Substitutions in a nanobody against a CheB-type methylesterase domain

The surface covered by the nanobody was a patch made mostly of helices and loops on the CheB-type methylesterase domain of protein-glutamate methylesterase/protein-glutamine glutaminase 2. Every structure and binding effect described here was computed rather than measured.

Target sequence: PAPKRKAYKLVAIGTSTGGPVALQRVLTQLPANFPAPIVLIQHMPAAFTKAFAERLDKLCRISVKEAEDGDILRPGLALLAPGGKQMMVDGRGAVKILPGDERLNYKPCVDITFGSAAKSYSDKVLAVVLTGMGADGREGARLLKQGGSAVWAQDEASCVIYGMPMAIVKANLADAVYSLDDIGRHLVE

Starting nanobody (VHH, 120 residues): QVQLVESGGGMVQPGGSLRLSCAASGFTVSSHWMSWVRRAPGKGPEWVSTIYGDDGSTSYADSVKGRFTISRDNAKNTLYLQMNSLKPEDTALYYCATLEFGSDSFYIHWGQGTQVTVSS

Folding the sequences together gives this model.
């Protein structure tokens, strides 16, 4: 059966290789009054995350900014995790920015943000995993699914690198698999 | 194989101007996001400006808007930063950088940097 539409309190999107184009394709389809806050985790170095957020903000009808510690989650705003650091959502509707730990493979790490969302938002999260190498996001997605939240993955045909979405699909965590051009439409409904 | 070589730095008085160049080889500047990043003494890297490869649009940090202009010469495969109305706060080592995604991660390619010193 097709996935059911839920009233999500948070949309979380993780991506790596091919992600900047993929995020642009998805986010430019969203209306200014998109009803959920969005957090974005793109594997990207500190030197580029502010530039990327600024570009998305110019192209999108929603607002996009690089996240700062204490920024408030609100509908119509997407917060991009800063490169070289980690972003967690807290239980008070804000984000916390933490220093990157050298023991982690990724800064920012999708699994950290997804895991924090699982703790703070129980079954109210929609997580979307887009093109990227590796498997970051899989363990956070597992926690989200255990809590009753939904997980979508980009399909193979539309990925630049079918790694992160494949990890989701092979672990049986995907509630839906969509082509890139369809994801924004499905988010809007 | 990818190389970035910055030049054009130097000493200048406040209010002066400098033009930085970044000669690129091993890739085409017009197909990549190209950034200027600076590192002041005792500080971490600070993003200055980007020109986006796909449409040539530009973005600037608030601290330099209206004073700095990023541009490129595609025929020479060279990135530029025109810096006007320089302030002592602009003193830094300036790098050009580009982001490249590899098969299993991403890479920043940096030049060696060119020093800009703004002082009386």
């Amino acid at each position: 059966p097709a996935p059911k539409r839920k009233a999500y309190k948070l949309v979380a999107i993780g991506t790596s290789t091919g992600g900047p184009v993929a995020l642009q394709r998805v986010l430019t389809q969203l209306p200014a009054n998109f009803p959920a806050p969005i957090v974005l985790i793109q594997h990207m170095p500190a030197a580029f995350t502010k530039a990327f957020a600024e570009r998305l903000d110019k192209l999108c009808r929603i607002s996009v900014k690089e996240a700062e510690d204490g920024d408030i989650l609100r509908p119509g705003l997407a917060l991009l995790a800063p490169g070289g650091k980690q972003m967690m959502v807290d239980g008070r509707g804000a984000v916390k920015i933490l220093p990157g730990d050298e023991r982690l493979n990724y800064k920012p790490c999708v699994d950290i943000t997804f895991g924090s969302a699982a703790k703070s938002y129980s079954d109210k999260v929609l997580a979307v995993v887009l093109t990227g190498m590796g498997a970051d996001g899989r363990e956070g997605a597992r926690l989200l699914k255990q809590g009753g939240s939904a997980v979508w993955a980009q399909d193979e045909a539309s990925c630049v690198i079918y790694g992160m979405p494949m990890a989701i699909v092979k672990a049986n965590l995907a509630d839906a698999v969509y082509s890139l051009d369809d994801i924004g439409r499905h988010l809007v409904e | 194989q990818v190389q970035l070589v910055e030049s054009g730095g130097g000493m200048v008085q406040p209010g002066g101007s400098l033009r930085l160049s970044c000669a690129a080889s091993g890739f085409t500047v017009s197909s990549h996001w190209m950034s200027w990043v600076r590192r002041a003494p005792g500080k971490g890297p600070e993003w200055v400006s980007t020109i986006y490869g796909d449409d040539g649009s530009t973005s600037y940090a608030d601290s330099v808007k209206g004073r700095f202009t990023i541009s490129r010469d595609n025929a020479k495969n060279t990135l530029y930063l025109q810096m006007n109305s320089l302030k002592p706060e602009d003193t830094a080592l300036y790098y050009c950088a580009t982001l490249e995604f590899g098969s299993d991660s991403f890479y920043i390619h940096w030049g060696q940097g060119t020093q800009v010193t703004v002082s009386s």

Residues were numbered sequentially along each chain, without an antibody numbering scheme. Each variant was made from the best design so far, called the current lead, and compared with it. The starting design, which could not be placed on the target with confidence, was the first lead.

(1) D55G/L99M removed an acidic side chain from CDR2 and put a more flexible hydrophobic one in CDR3. Neither original residue had assignable contacts. Predicted affinity for the target worsened, and the starting design was kept. The variant also lacked a reliable pose, so no contact could explain the decline.

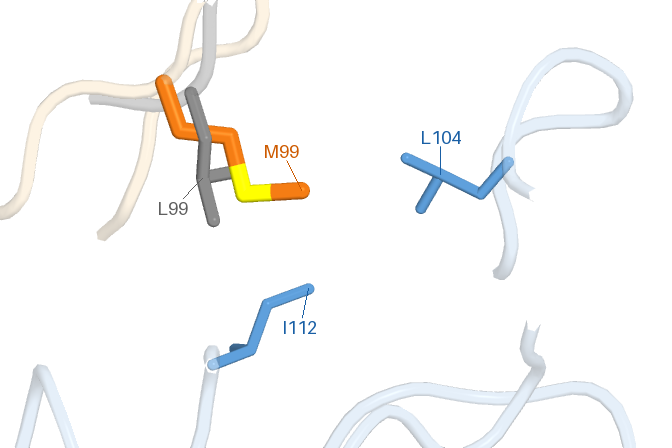
Binder L99M with target L104 and I112, the old binder laid onto the new pose; close-ups show the old side chain in gray, the new one in orange and target residues in blue. Only one of the repeated predictions is pictured each time, with dashes for its possible hydrogen bonds; only those that persist from model to model count as bonds in the text.

(2) Y52D/D104Q exchanged a CDR2 aromatic ring for a carboxylate and neutralized a CDR3 acid, both without known partners. The pair rendered the nanobody less sticky toward the target in the prediction and was dropped. Its placement remained uncertain, as did the cause.

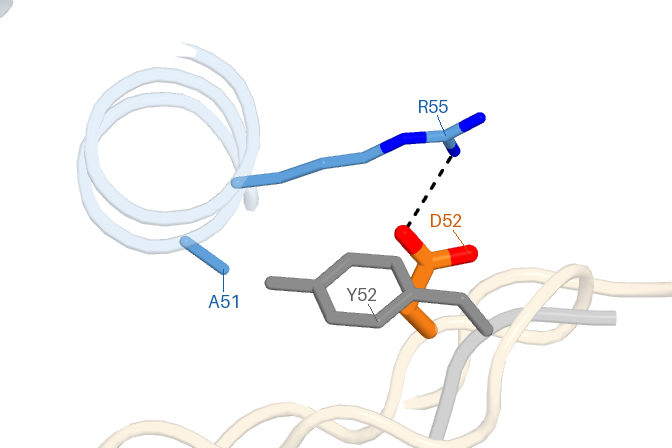
Binder Y52D with target A51 and R55.

(3) The D54G/S57G/E100R variant was built from the current lead by removing two CDR2 side chains and reversing a CDR3 charge, all at positions with undefined contacts. It was the weaker predicted binder and was set aside. Added glycines can loosen a loop, but there was no dependable structure against which to check that idea.

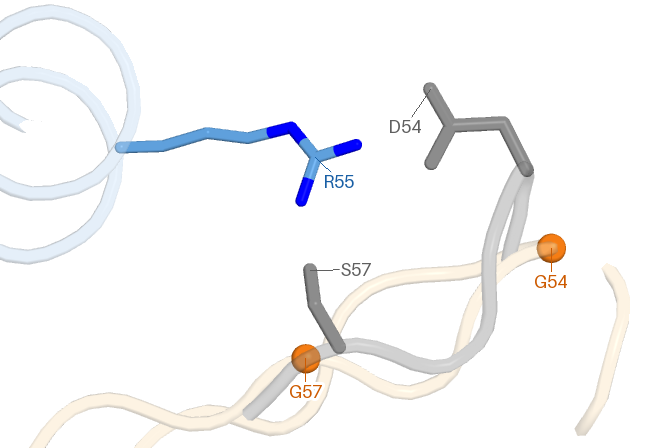
Binder S57G and D54G with target R55.

(4) D54E/A97W lengthened a CDR2 acid and placed a bulky ring at the base of CDR3, where the old contacts were likewise unknown. For predicted binding, the combination was detrimental, and the lead was unchanged. No trustworthy binding mode emerged to show why.

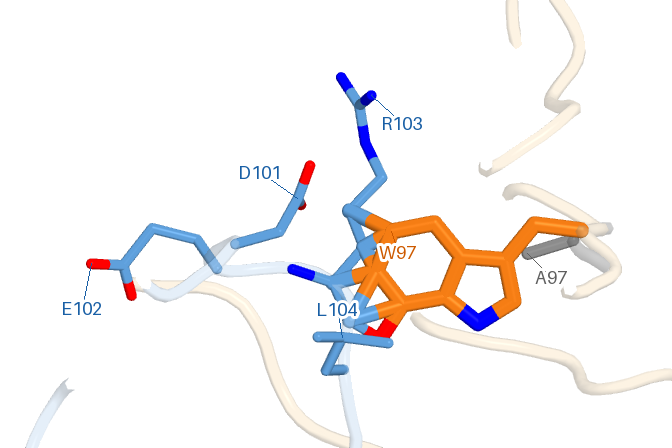
Binder A97W with target D101, E102, R103 and L104, the old binder laid onto the new pose.

(5) L99V/F101E shortened one hydrophobic CDR3 residue and made another acidic; neither had an established partner. The variant behaved as a greatly improved binder in the prediction and became the current lead. The nanobody now had a defined pose, with its V99 against target F48. Its E101 lay against target T17 and hydrogen-bonded to the backbone of target G18. Backbone amides near the start of a helix often welcome a carboxylate, which may explain the gain, although the two substitutions were not separated.

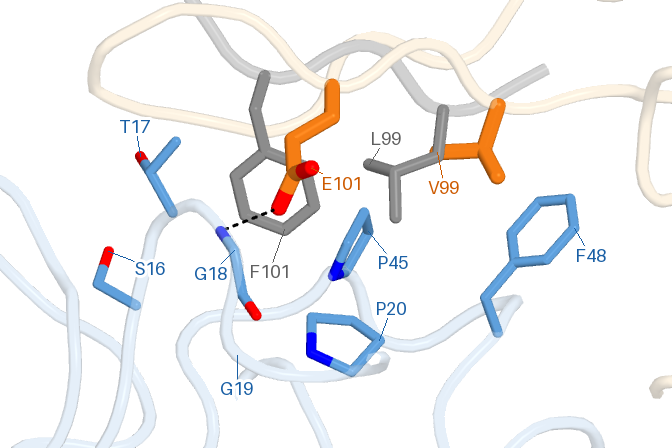
Binder F101E and L99V with target S16 through P20, P45 and F48.

(6) Y52F/V99L/E101K altered three contacting residues. Binder Y52 had rested on target A51 and R55 and hydrogen-bonded to the A51 backbone, while binder V99 met target F48 and binder E101 engaged target T17 and G18. Computed affinity fell, and the lead was retained. Binder F52 kept the packing without the hydrogen bond, binder L99 also reached target P45, and binder K101 found no stable partner. Elsewhere, binder W33 gained target P20 and M44, and binder S35 bonded to the target A47 backbone. Binder W47, S57 and S59 lost their contacts with target E54, R55 and K58, respectively. Losing the carboxylate at 101 was a plausible cause of the decline.

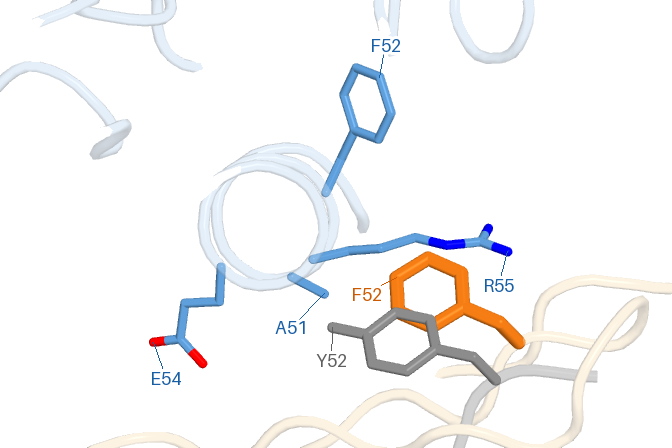
Binder Y52F with target A51, F52, E54 and R55.

(7) S59Y/G102L/S105L enlarged three small residues. Binder S59 had hydrogen-bonded to target K58, and the other two had only grazed target T17. The substitutions made the modelled nanobody far less sticky and were discarded. A defined pose was lost, possibly because the added bulk crowded the interface, but no single position could be blamed.

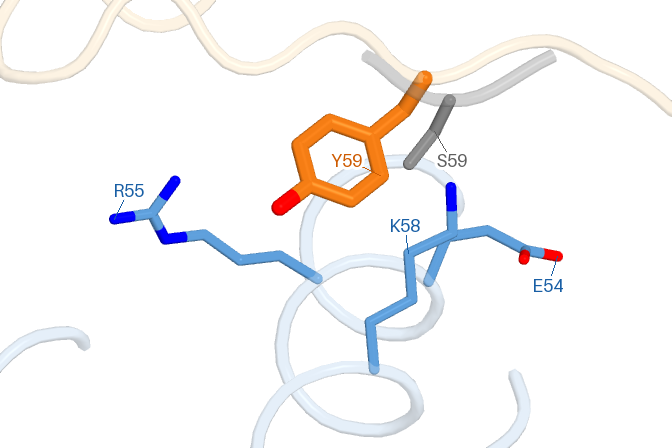
Binder S59Y with target E54, R55 and K58.

(8) The D54E/E101L variant was built from the current lead, whose D54 formed a salt bridge with target R55 and whose E101 held target T17 and G18. It was by far the weaker predicted binder and was not kept. It could no longer be placed reliably. A leucine side chain cannot accept a hydrogen bond, which again pointed to position 101, though the longer acid at 54 may have contributed.

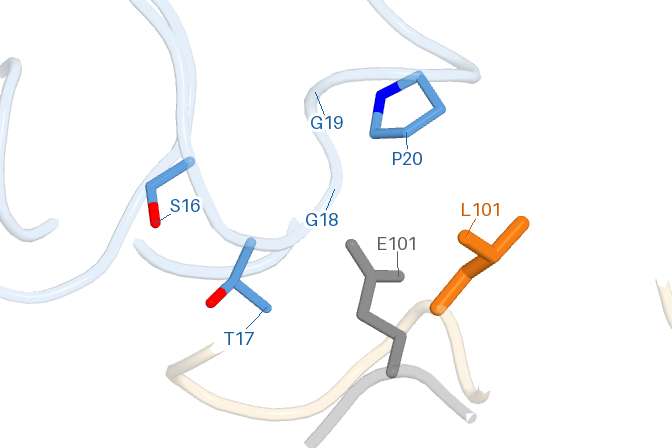
Binder E101L with target S16, T17, G18, G19 and P20.

(9) D54Y/S59N replaced the binder's salt-bridge partner for target R55 and its hydrogen-bond partner for target K58. As far as computed binding went, the pair was detrimental, and the lead stood. Binder Y54 made no lasting contact, whereas binder N59 packed against target E54 and K58 and hydrogen-bonded to K58 and the E54 backbone. Those additions apparently failed to repay the lost charge pair.

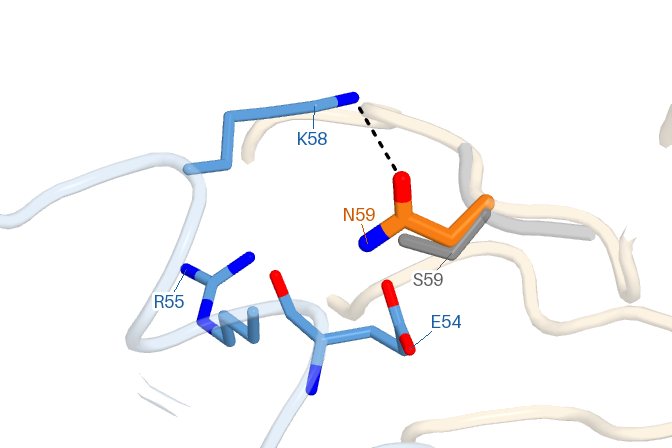
Binder S59N with target E54, R55 and K58.

(10) Y52F/S103E removed the hydroxyl from the ring lying on target A51 and R55, and put an acid where the binder backbone bonded to target T17. The variant behaved as a compromised binder in the model and was dropped. Binder F52 lost the bond to target A51, while binder E103 kept its backbone bond and added packing with target M133. As in variant 6, binder W33 and S35 gained contacts and binder S57 and S59 lost hydrogen bonds, suggesting that Y52F drove this shift. The mixed changes did not clearly explain the outcome.

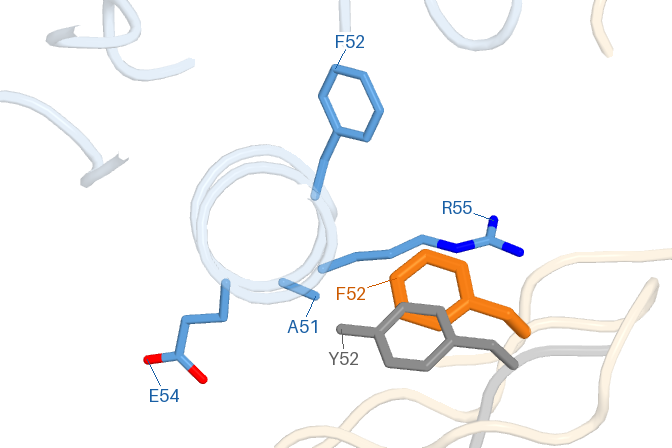
Binder Y52F with target A51, F52, E54 and R55.

(11) Y52D/G102N replaced that same ring with a short acid and gave a side chain to a glycine that brushed target T17. Its predicted effect was to reduce binding sharply, so the lead stayed. No credible pose remained. Aspartate probably could not replace the ring's packing, even near target R55, although G102N may have shared responsibility.

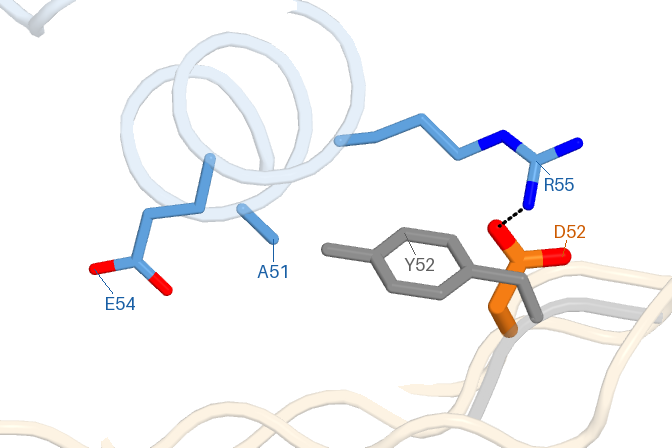
Binder Y52D with target A51, E54 and R55.

(12) Y52F/V99L/I108D changed the ring on target A51 and R55, the valine on target F48, and a CDR3 isoleucine on target P45 and F48. Predicted affinity improved, and the variant became the current lead. Binder F52 lost its hydrogen bond but packed against target A51, F52 and R55. Binder L99 covered target P45 and F48, while binder D108 retained only P45. The gains at binder W33 and S35 and the losses at W47, S57 and S59 matched those in variant 6. That variant differed only in having K101 and I108, so the better outcome reflected keeping E101, adding D108, or both.

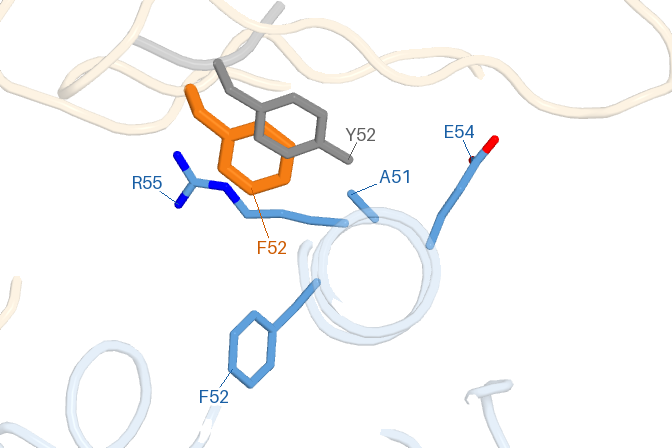
Binder Y52F with target A51, F52, E54 and R55.

(13) S35T/G102T introduced a threonine in each of CDR1 and CDR3. Binder S35 had touched target F48 and hydrogen-bonded to the target A47 backbone, and the backbone of binder G102 had bonded to target T17. The pair rendered the modelled nanobody stickier and was carried forward. Binder T35 kept the packing but lost the hydrogen bond, T102 preserved the backbone bond, and D104 newly met target M133. Branched threonines may have steadied the binding conformation, but their separate effects were unresolved.

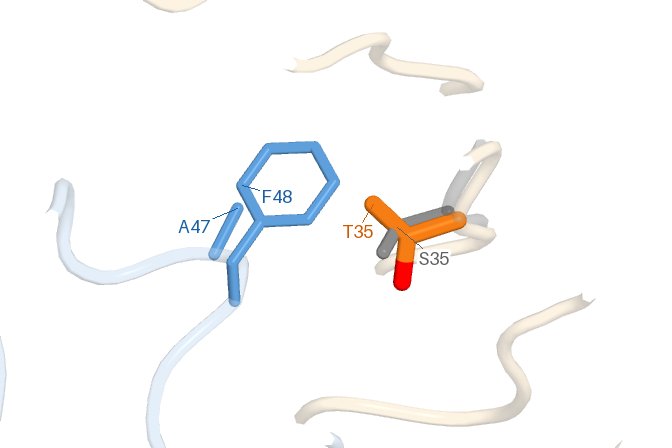
Binder S35T with target A47 and F48.

(14) The S103N/D104A variant was built from the current lead, whose S103 skimmed target T17, M133 and I161 and whose D104 rested on M133. It was predicted to bind about as strongly, and the lead was kept. Binder N103 made a backbone hydrogen bond to target T17 and packed against target I161, while binder A104 scarcely reached T17 and M133. The gains and losses may have cancelled.

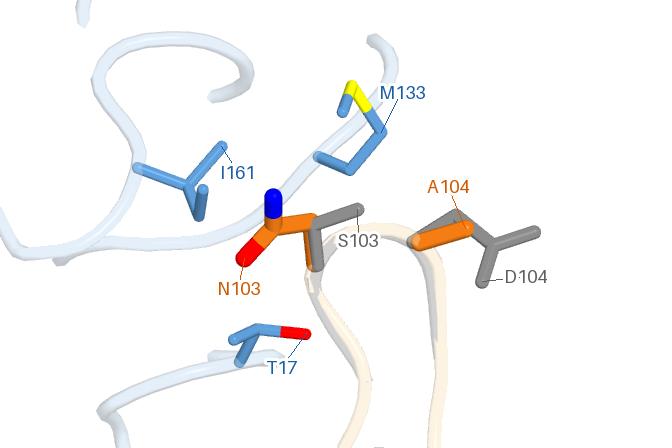
Binder S103N and D104A with target T17, M133 and I161.

(15) T35M/S59G/Y107I changed residues that had contacted target F48, E54 and, faintly, P45, respectively. For predicted binding, the set was detrimental, and it was not adopted. Binder M35 reached target A47 as well as F48, but binder G59 only brushed target K58 and binder I107 had no steady partner. Binder F106 gained target H43 and binder D108 gained target F48. However, binder W33 and A97 left F48, and the salt bridge between binder K65 and target E54 disappeared. The long methionine may have displaced its neighbors, while glycine gave up the packing at 59.

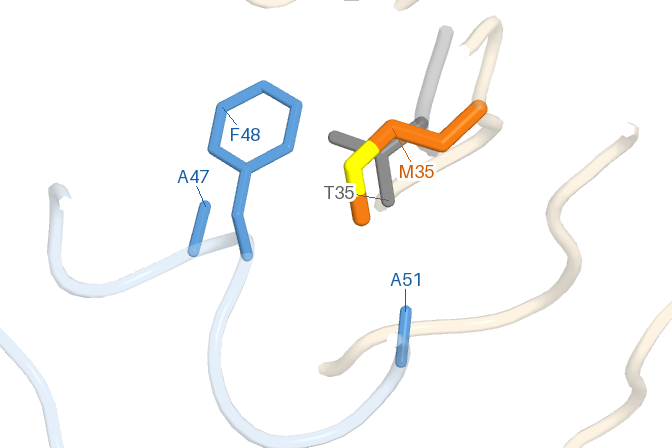
Binder T35M with target A47, F48 and A51.

(16) D54I/S59R/S105E replaced the acid paired with target R55, a serine against target E54 and a serine just within reach of target T17. The variant behaved as a poorer binder in the prediction and was discarded. Binder I54 had no persistent contact, and E105 stayed marginal. Binder R59 formed a salt bridge with target E54 but sat near the like charge of target K58. Binder K65 and T58 lost their links to those two residues, while binder S57 and F106 gained target R55 and H43. Disrupted charge pairing along the helix was the likely cost.

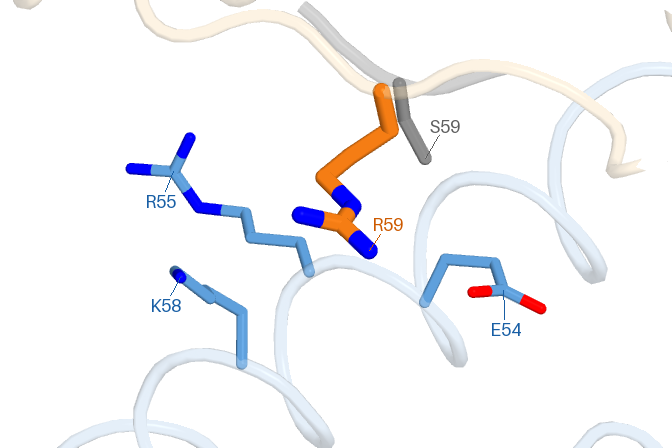
Binder S59R with target E54, R55 and K58.

(17) T102Q/F106L altered a residue whose backbone bonded to target T17 and a ring spanning target S16, T17, P20 and P45. Its computed effect was to leave binding about as it was, so the lead remained. Binder Q102 kept the backbone bond, whereas binder L106 touched only target P20. The ring's wider contacts were perhaps dispensable, unless the glutamine compensated.

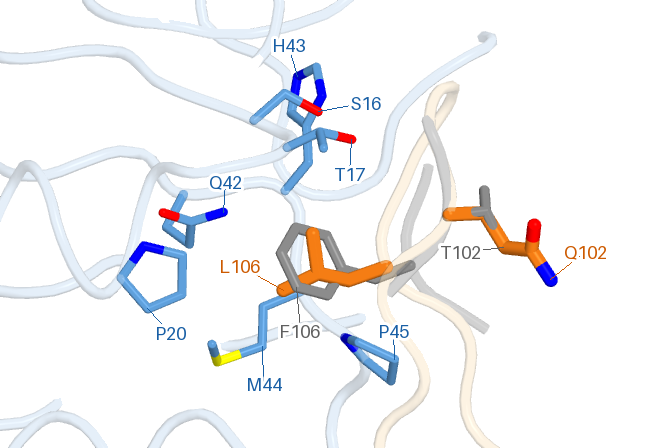
Binder F106L and T102Q with target S16, T17, P20 and Q42 through P45.

(18) T35S/A97K/D104E changed two residues lying against target F48 and one against target M133. Predicted affinity worsened, and the lead was retained. Binder S35 regained its bond to the target A47 backbone, binder K97 packed against target A47 and F48, and binder E104 largely withdrew from target M133. Binder F52, S59 and F106 gained target F52, A51 and H43, respectively, but binder S59 and K65 lost target E54 and binder W110 lost target A47. A long, charged lysine may have been a poor fit beside this hydrophobic patch, though it was not tested alone.

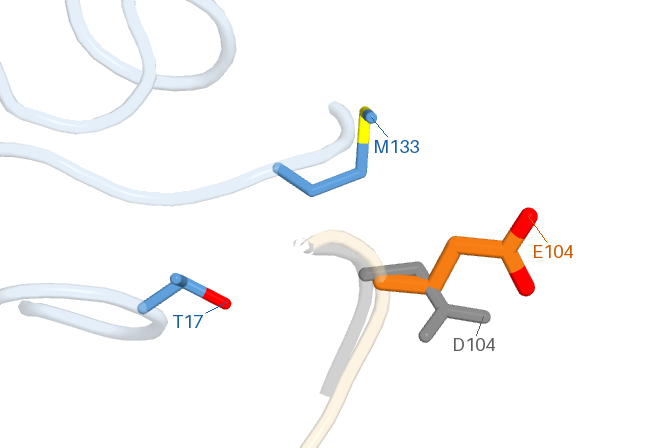
Binder D104E with target T17 and M133.

The best design overall was variant 13, which had a confident modelled interface and was predicted to bind far better than the start. It accumulated the substitutions of variants 5, 12 and 13. Because position 99 returned to leucine, the net change was S35T/Y52F/F101E/G102T/I108D.

Final sequence: QVQLVESGGGMVQPGGSLRLSCAASGFTVSSHWMTWVRRAPGKGPEWVSTIFGDDGSTSYADSVKGRFTISRDNAKNTLYLQMNSLKPEDTALYYCATLEETSDSFYDHWGQGTQVTVSS

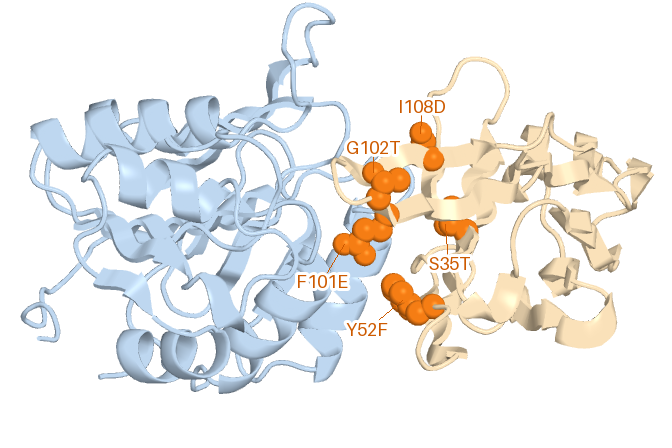
The final complex, with the target in pale blue, the binder in pale orange and the side chains that differ from the start as orange spheres.

At target T17 and G18, the predictions favored a glutamate at binder position 101, able to accept a backbone hydrogen bond. Variants that replaced it with lysine or leucine fared worse, although it was never changed alone. Binder position 102 bonded through its backbone and accommodated threonine or glutamine, whereas variants with leucine or asparagine there lost their pose. Positions 103, 104 and 106 tolerated some change, but glutamate at 103 or 104 appeared only in weaker predicted binders.

Over the hydrophobic patch around target P45, A47 and F48, the predictions favored close packing by binder W33, T35, A97 and L99, supported by framework V37 and W110, with D108 against target P45. Compact residues were preferred at 35 and 97, where variants carrying methionine and lysine, respectively, lost neighboring contacts. Binder position 52 was best served by an aromatic ring against target A51 and R55, and did not need the tyrosine hydroxyl.

Along the charged helix, the predictions favored binder D54 and D55 paired with target R55, binder K65 paired with target E54, and a small serine at binder position 59. They disfavored combinations that replaced the aspartate at 54, put an acid at 52, or brought a positive charge close to target K58. Extra contacts elsewhere did not rescue predicted binding in any variant that lost the D54 or K65 salt bridge.